Side-chain replacements in a minibinder against a DUF3144 protein

The target was a bacterial DUF3144 domain-containing protein.

Target sequence: MNPQNESQSQSQSTNDPQHHVRHIQHMLDEVLNHCRSDSVKVSEPKAQALFETTAEVLLGLRTAYEHYATRAESAMTPQKQQQR

Starting binder: SDEEDEEIIEESLEAAKEVVKILVEEGVLDEELIRAFADGFADAVVDRLKRARKRRGLDVDDPEFQKKLKKTKKRIKKTLIELYKALKEEREQ

Structure prediction before any mutation:
Amino acid sequence: MNPQNESQSQSQSTNDPQHHVRHIQHMLDEVLNHCRSDSVKVSEPKAQALFETTAEVLLGLRTAYEHYATRAESAMTPQKQQQR
Amino acid sequence: SDEEDEEIIEESLEAAKEVVKILVEEGVLDEELIRAFADGFADAVVDRLKRARKRRGLDVDDPEFQKKLKKTKKRIKKTLIELYKALKEEREQ
């Protein structure tokens, strides 16, 4: 039996930037959806603009996080190995 | 209206420009990240313009409106990318 594999697995997931990036993306999605929902509940133009522009910026950030995650994933996987 | 759409675009761009300035100052963005940010941000602005048009009872699939959306997305992305390059050049000299 191989008990050390279980300990090593846990340690790696805690220090993994990908794990934290995906967690943050989930939170960004929740706030973004909340902003969109709230913008249709109010009638004051300044409040609507604040909620909508916040959602727009949040989607921009989420997209940047996705790009970072995809690029970091590629850096960990050797390109020459995948071609062969 | 076209006037309301331009107000949305200008307001949104002003907010995004401030975010880009802060992120460049902190050394966070590289060119690939700014392109991704601008793309996601522009998509959200286009979606907001579609929702506003739908609320006015107008056809979102109208060819002239779709052409306007494509031009708007290109304008937003170009504006933010040019801002990034100008700010980065200034900081790294």
């Amino acid at each position: 039996m191989n008990p050390q594999n279980e300990s090593q697995s846990q340690s790696q997931s805690t220090n993994d930037p990908q794990h934290h990036v995906r967690h943050i993306q989930h939170m960004l999605d929740e706030v973004l959806n909340h902003c969109r929902s709230d913008s249709v509940k109010v009638s004051e133009p300044k409040a609507q603009a604040l909620f909508e522009t916040t959602a727009e910026v949040l989607l921009g950030l989420r997209t940047a996080y996705e790009h970072y995650a995809t690029r970091a994933e590629s850096a960990m996987t050797p390109q020459k190995q995948q071609q062969r | 209206s076209d006037e309301e759409d331009e107000e949305i675009i200008e307001e949104s761009l002003e907010a995004a420009k401030e975010v880009v300035k802060i992120l460049v100052e902190e050394g966070v963005l590289d060119e690939e990240l700014i392109r991704a940010f601008a793309d996601g941000f522009a998509d959200a602005v286009v979606d907001r313009l579609k929702r506003a048009r739908k609320r006015r009872g107008l056809d979102v699939d109208d060819p002239e409106f779709q052409k306007k959306l494509k031009k708007t997305k290109k304008r937003i992305k170009k504006t933010l990318i040019e801002l990034y390059k100008a700010l980065k050049e200034e900081r790294e000299q």

All structures and binding outcomes here were computed by a model, and none was measured.

The first mutant was S12R+E32F+R48S. In the starting binder, S12 on helix 1 hydrogen-bonded to target E56. On helix 2, E32 hydrogen-bonded to target H67 and formed a salt bridge with R71, while R48 lay against target E52 and paired with E56. Predicted binding was worse, so the starting design remained the running best. No reliable pose emerged to show why.

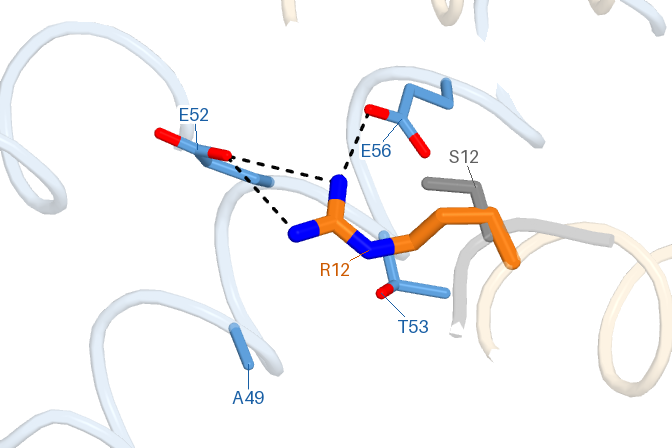
S12R near target E52, T53 and E56, with the old side chain gray, the new one orange and target residues blue. Dashes in these pictures mark polar contacts in a single prediction; the text goes by what most predictions agree on, which may be fewer bonds.

A36G+A44E+A52R replaced three alanines on helix 2. A36 had rested on target T63 and H67, A44 on target E56 and L59, and A52 had no consistent partner. The mutant was predicted to bind far better and became the running best. E44 kept the alanine's contacts, reached target A55 and formed a salt bridge with target R36. G36 only grazed the target, and R52 made no lasting contact. The new charge pair probably helped, although the replacements were not separated.

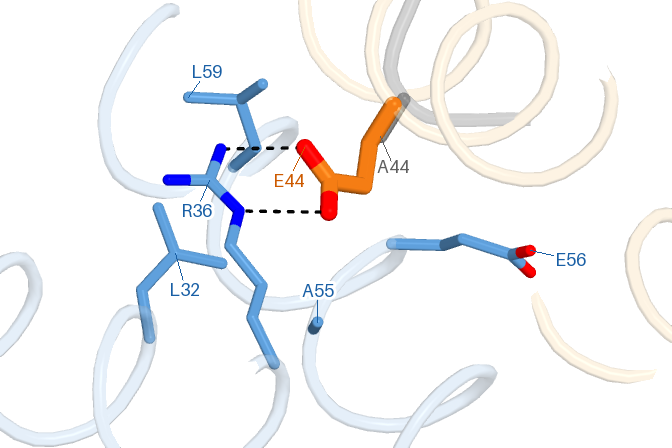
A44E among target R36, A55, E56 and L59.

S12R+E32F+R48S was then made on this background, where S12 bonded to target E56, E32 to target H67, and R48 to target E52 and E56. This time predicted binding was better, and all three were carried forward. R12 formed salt bridges with both glutamates and a hydrogen bond to target T53. S48 hydrogen-bonded to target E56, and F32 lay against target R71 while keeping a backbone hydrogen bond with H67. R12 seemed to take over the charge pairing of R48, an exchange that may have needed support from the preceding replacements.

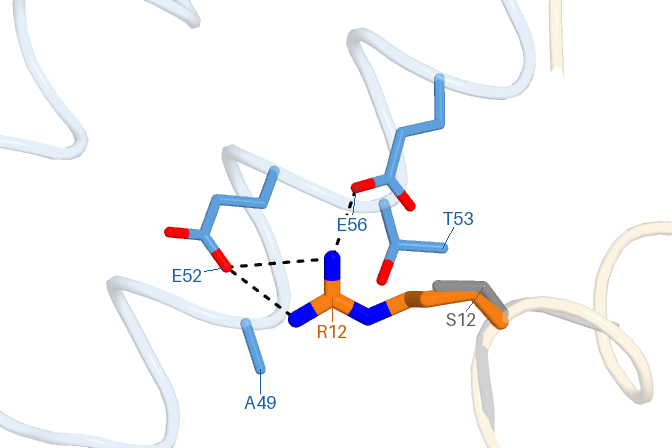
S12R beside target A49, E52, T53 and E56.

R12V+V19T+F37R changed that arginine along with V19, which touched target V57, and F37, which covered target G60 and L61. It was predicted to bind far worse and could not be placed with confidence. Lost salt bridges and a charge pushed into a nonpolar patch were both plausible causes.

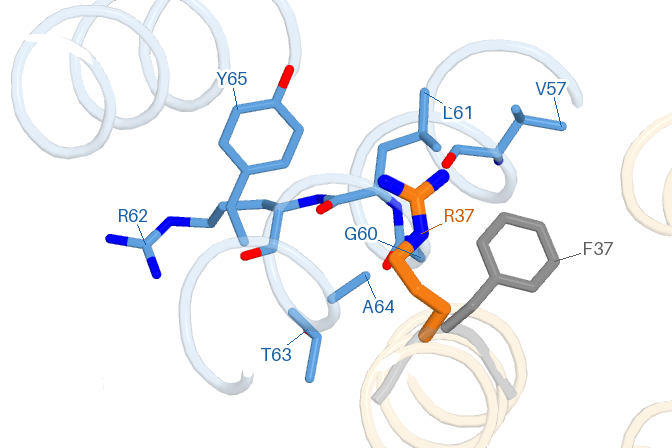
F37R overlaid on the earlier pose, near target V57, G60, L61 and A64.

In F41Y+E44M+R52K, the old F41 sat on target E56 and V57, E44 paired with target R36, and R52 by now paired with target E52. Modelled binding was far worse, with no dependable pose. Methionine could not keep the salt bridge, and the tyrosine hydroxyl may have been hard to accommodate.

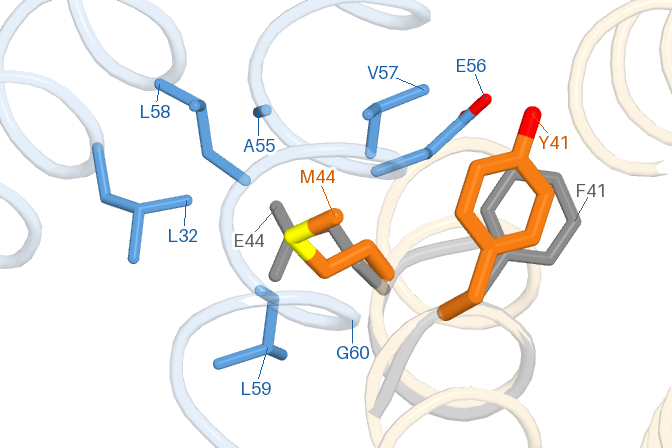
E44M and F41Y superimposed on the earlier pose, near target A55, E56, V57 and L59.

L33D+D43E+R52E altered L33, which lay against target A64 and Y68, D43, which brushed target L59, and R52, the partner of target E52. The prediction was for far worse binding, and the complex was left uncertain. Charging a hydrophobic contact and setting an acid opposite a target glutamate could each have contributed.

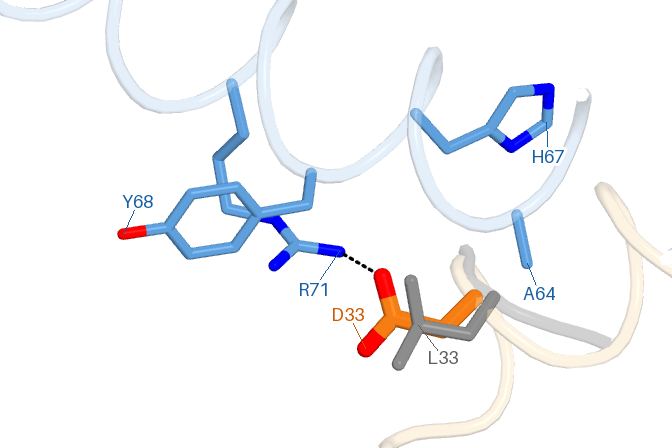
L33D beside target A64, H67, Y68 and R71.

Next came D30E+G40K+E44V. Loop residue D30 lightly touched target R71, G40 skimmed target E56, L59, G60 and T63, and E44 paired with target R36. This mutant was predicted to bind far worse and had no trustworthy pose. Valine removed the acid, and lysine probably lacked room where glycine had let the helices approach closely.

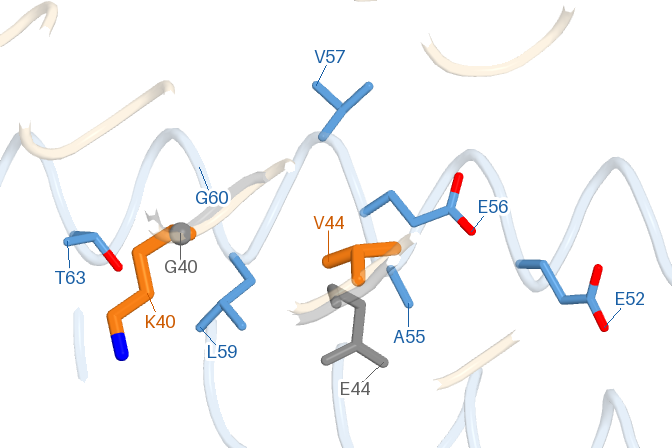
E44V and G40K laid over the earlier pose, near target E56, L59, G60 and T63.

D43E+E44A lengthened the acid near target L59 and returned the partner of target R36 to alanine. Predicted binding was far worse. A44 still touched target E56 and L59 but did not reach R36, and E43 found no regular partner. Binder R52 also lost its salt bridge. Since D43 had been peripheral, the loss of E44 was the likelier cause.

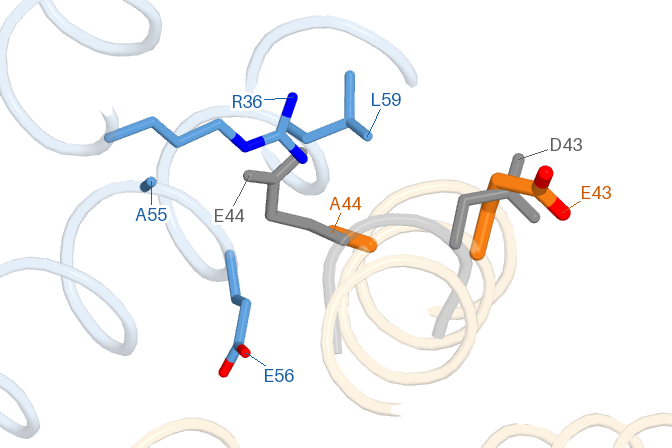
E44A and D43E with target R36, A55, E56 and L59.

R12V+D30T+F32R replaced the arginine spanning target E52 and E56, the loop acid near target R71, and the ring resting on R71. Binding was computed to be far worse, without a settled pose. Valine could not pair with the acids, and R32 may have been repelled by target R71.

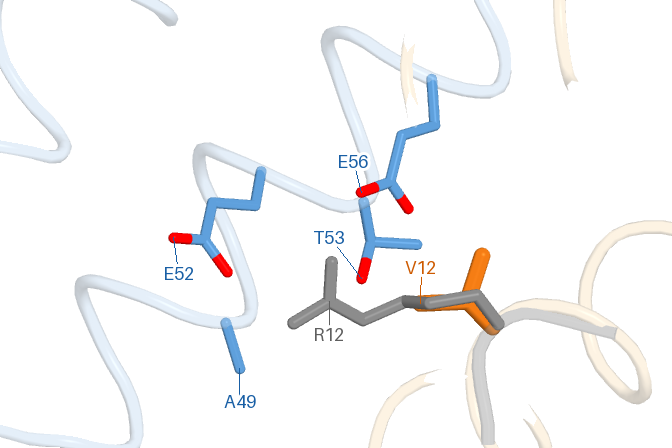
R12V overlaid on the earlier pose, near target E52, T53 and E56.

I34A+L58G shortened I34 on helix 2 and L58 in a loop, neither of which had consistently touched the target. The mutant was predicted to bind better and became the running best. Neither new residue made a lasting contact, but binder F32 and L33 both gained packing against target H67. The binder may have shifted a little, though the contacts did not explain how.

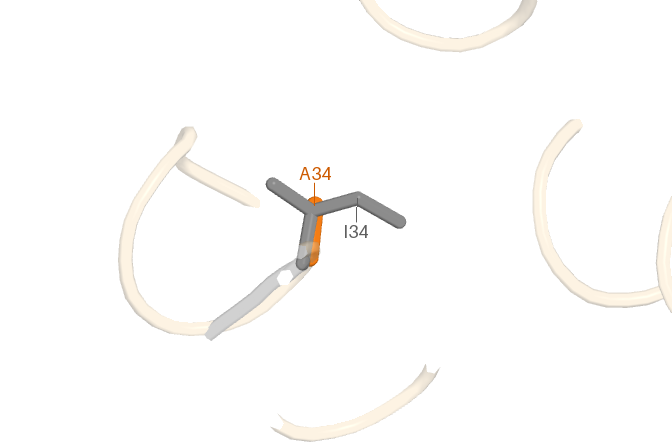
I34A, with no target residue near enough to be drawn.

In L23F+F32R+G36R, the old L23 grazed target L61, F32 covered target H67 and R71, and G36 made a backbone hydrogen bond to target H67. Predicted binding was far worse, and no reliable complex resulted. Arginine at binder position 36 probably crowded the target helix, and both new charges would have been near target R71.

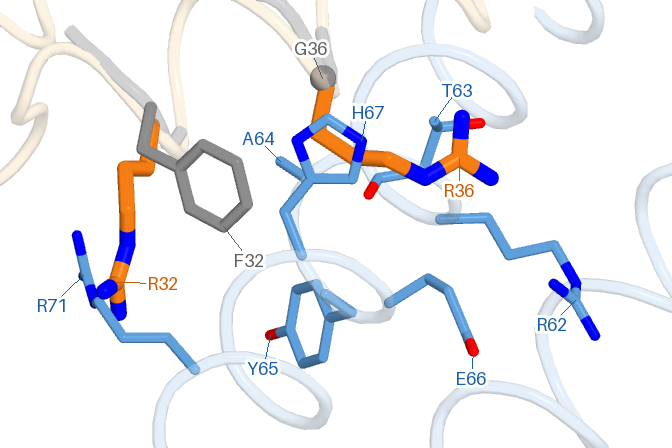
G36R and F32R superimposed on the earlier pose, near target T63, A64, H67 and R71.

R12S+F32E restored two starting residues, replacing the arginine at target E52, T53 and E56 and the ring at target H67 and R71. The mutant was predicted to bind far worse. S12 hydrogen-bonded to target T53 and E56, and E32 formed a salt bridge with target R71, but binder V19 lost its packing and G36 its hydrogen bond. These polar contacts apparently could not make up for R12 and F32 together.

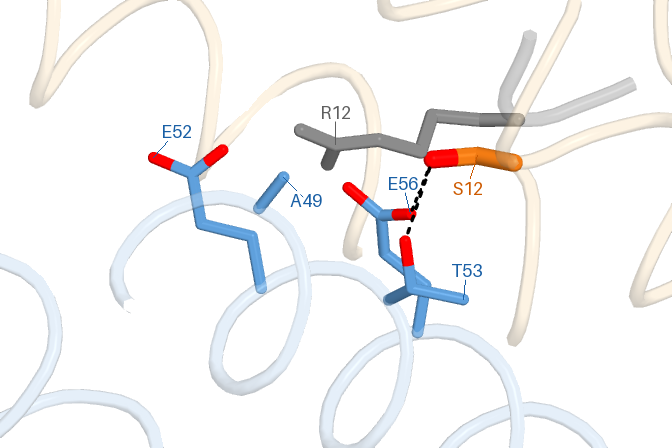
R12S beside target A49, E52, T53 and E56.

L33Y+F37T+G40F changed L33, now against target H67 and Y68, F37 over target G60 and L61, and the nearby G40. Modelled binding was far worse, with the placement uncertain. Threonine probably covered too little of the nonpolar patch, while phenylalanine may have been too large for the glycine's space.

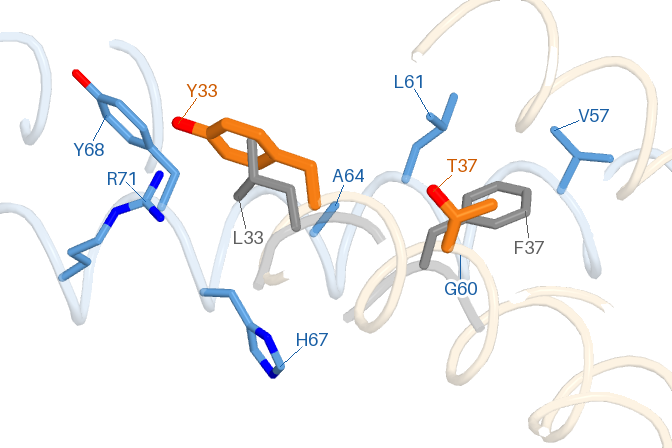
L33Y and F37T laid over the earlier pose, near target G60, L61, H67 and Y68.

F32H+G40S exchanged the ring on target H67 and R71 and added a small side chain facing target L59, G60 and T63. It was predicted to bind far worse and gave no dependable pose. Even serine may have been too bulky, or histidine too polar a substitute.

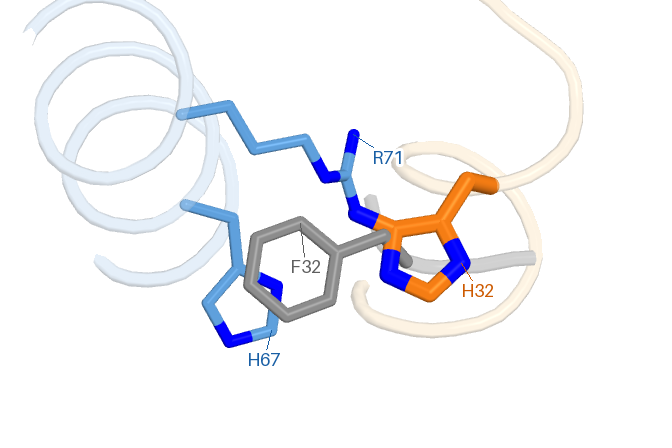
F32H beside target H67 and R71.

V19A+F32Y+F37S altered the contacts of V19 with target V57, F32 with target H67 and R71, and F37 with target G60 and L61. Far worse binding was predicted. The pose was unresolved, but shrinking two hydrophobic side chains likely reduced the buried surface.

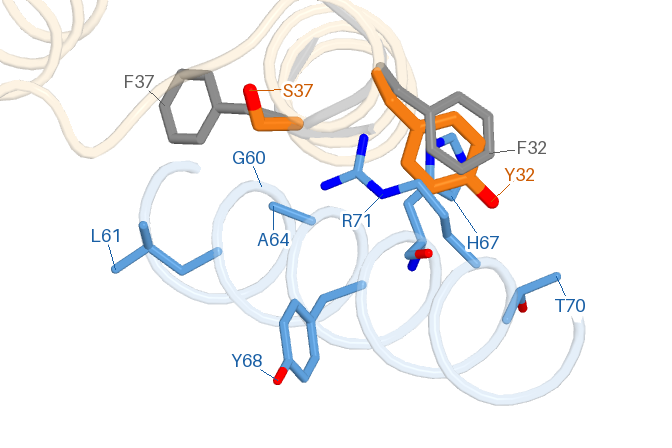
F32Y and F37S overlaid on the earlier pose, near target G60, L61, H67 and R71.

V19I+E44M+R51K involved V19 on target V57, E44 on target R36, and R51, which touched target V40 and the like-charged R36. Computed binding was far worse, with no reliable placement. Two replacements were conservative, which pointed to the missing glutamate without isolating it.

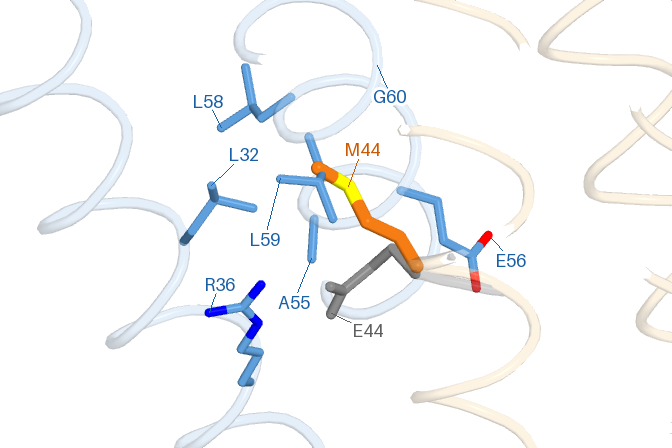
E44M superimposed on the earlier pose, near target R36, A55, E56 and L59.

F37G+D39N+R55A removed the ring over target G60 and L61, neutralized an acid skimming target T63 and H67, and shortened R55, which hydrogen-bonded to the backbone of target S39 and V42. The mutant was predicted to bind far worse, and its pose was uncertain. Losing either the aromatic packing or those hydrogen bonds could have been responsible.

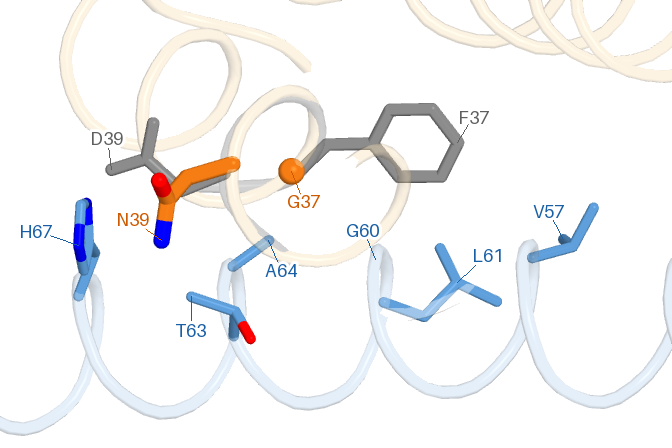
F37G and D39N laid over the earlier pose, near target G60, L61, T63 and H67.

L33Q+F41W+E44S replaced L33 at target H67 and Y68, F41 at target E56 and V57, and E44 at target R36. Predicted binding was far worse, without a trustworthy complex. A more polar contact, an oversized ring and a lost salt bridge were all possible reasons.

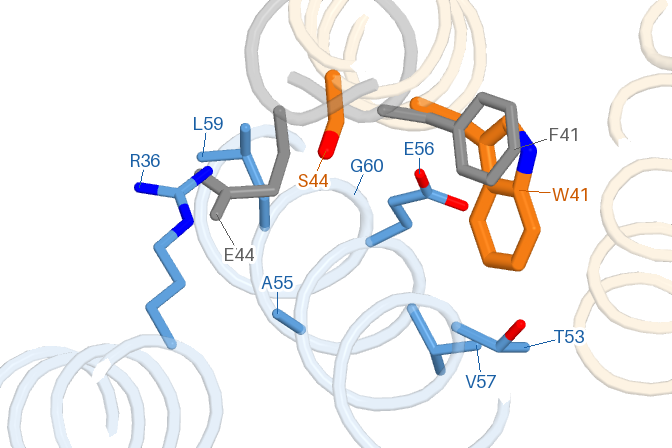
E44S and F41W with target R36, E56, V57 and L59.

The best design overall carried S12R+E32F+I34A+A36G+A44E+R48S+A52R+L58G. Its interface was modelled with confidence, and it was predicted to bind far better than the start.

Final binder: SDEEDEEIIEERLEAAKEVVKILVEEGVLDEFLARGFADGFADEVVDSLKRRRKRRGGDVDDPEFQKKLKKTKKRIKKTLIELYKALKEEREQ

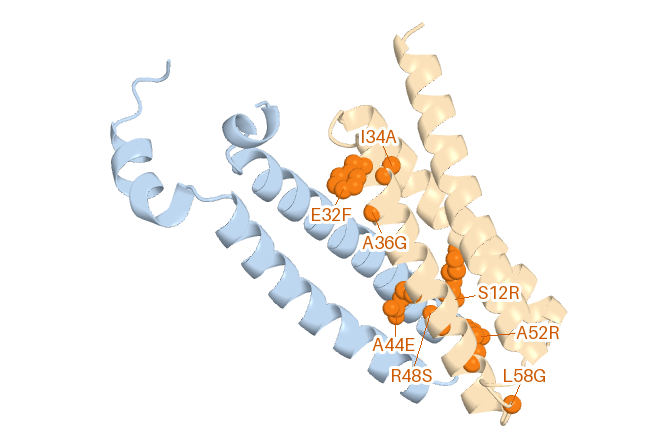
The whole final complex, with the target pale blue, the binder pale orange and side chains that differ from the start as orange spheres.

Against this target, the predictions favored matched charges beside a close-fitting nonpolar strip, although every mutant combined replacements and single roles were therefore inferred. The charged part used a glutamate at binder position 44 for target R36, and arginines at binder positions 12 and 52, with S48, for the acidic patch at target E52 and E56. Binder R55 added hydrogen bonds to the target backbone. The strip used hydrophobic binder residues V19, L33, F37 and F41 along target V57, G60, L61 and Y68, with binder F32 over target H67 and R71. Glycine suited binder positions 36 and 40, where the helices ran close, and smaller residues at 34 and 58 helped as a pair without steady contact.

The predictions disfavored mutants that removed binder E44 or R12, shrank or charged F37, made F32 or L33 more polar, enlarged F41, or put longer or polar side chains in place of G36 or G40.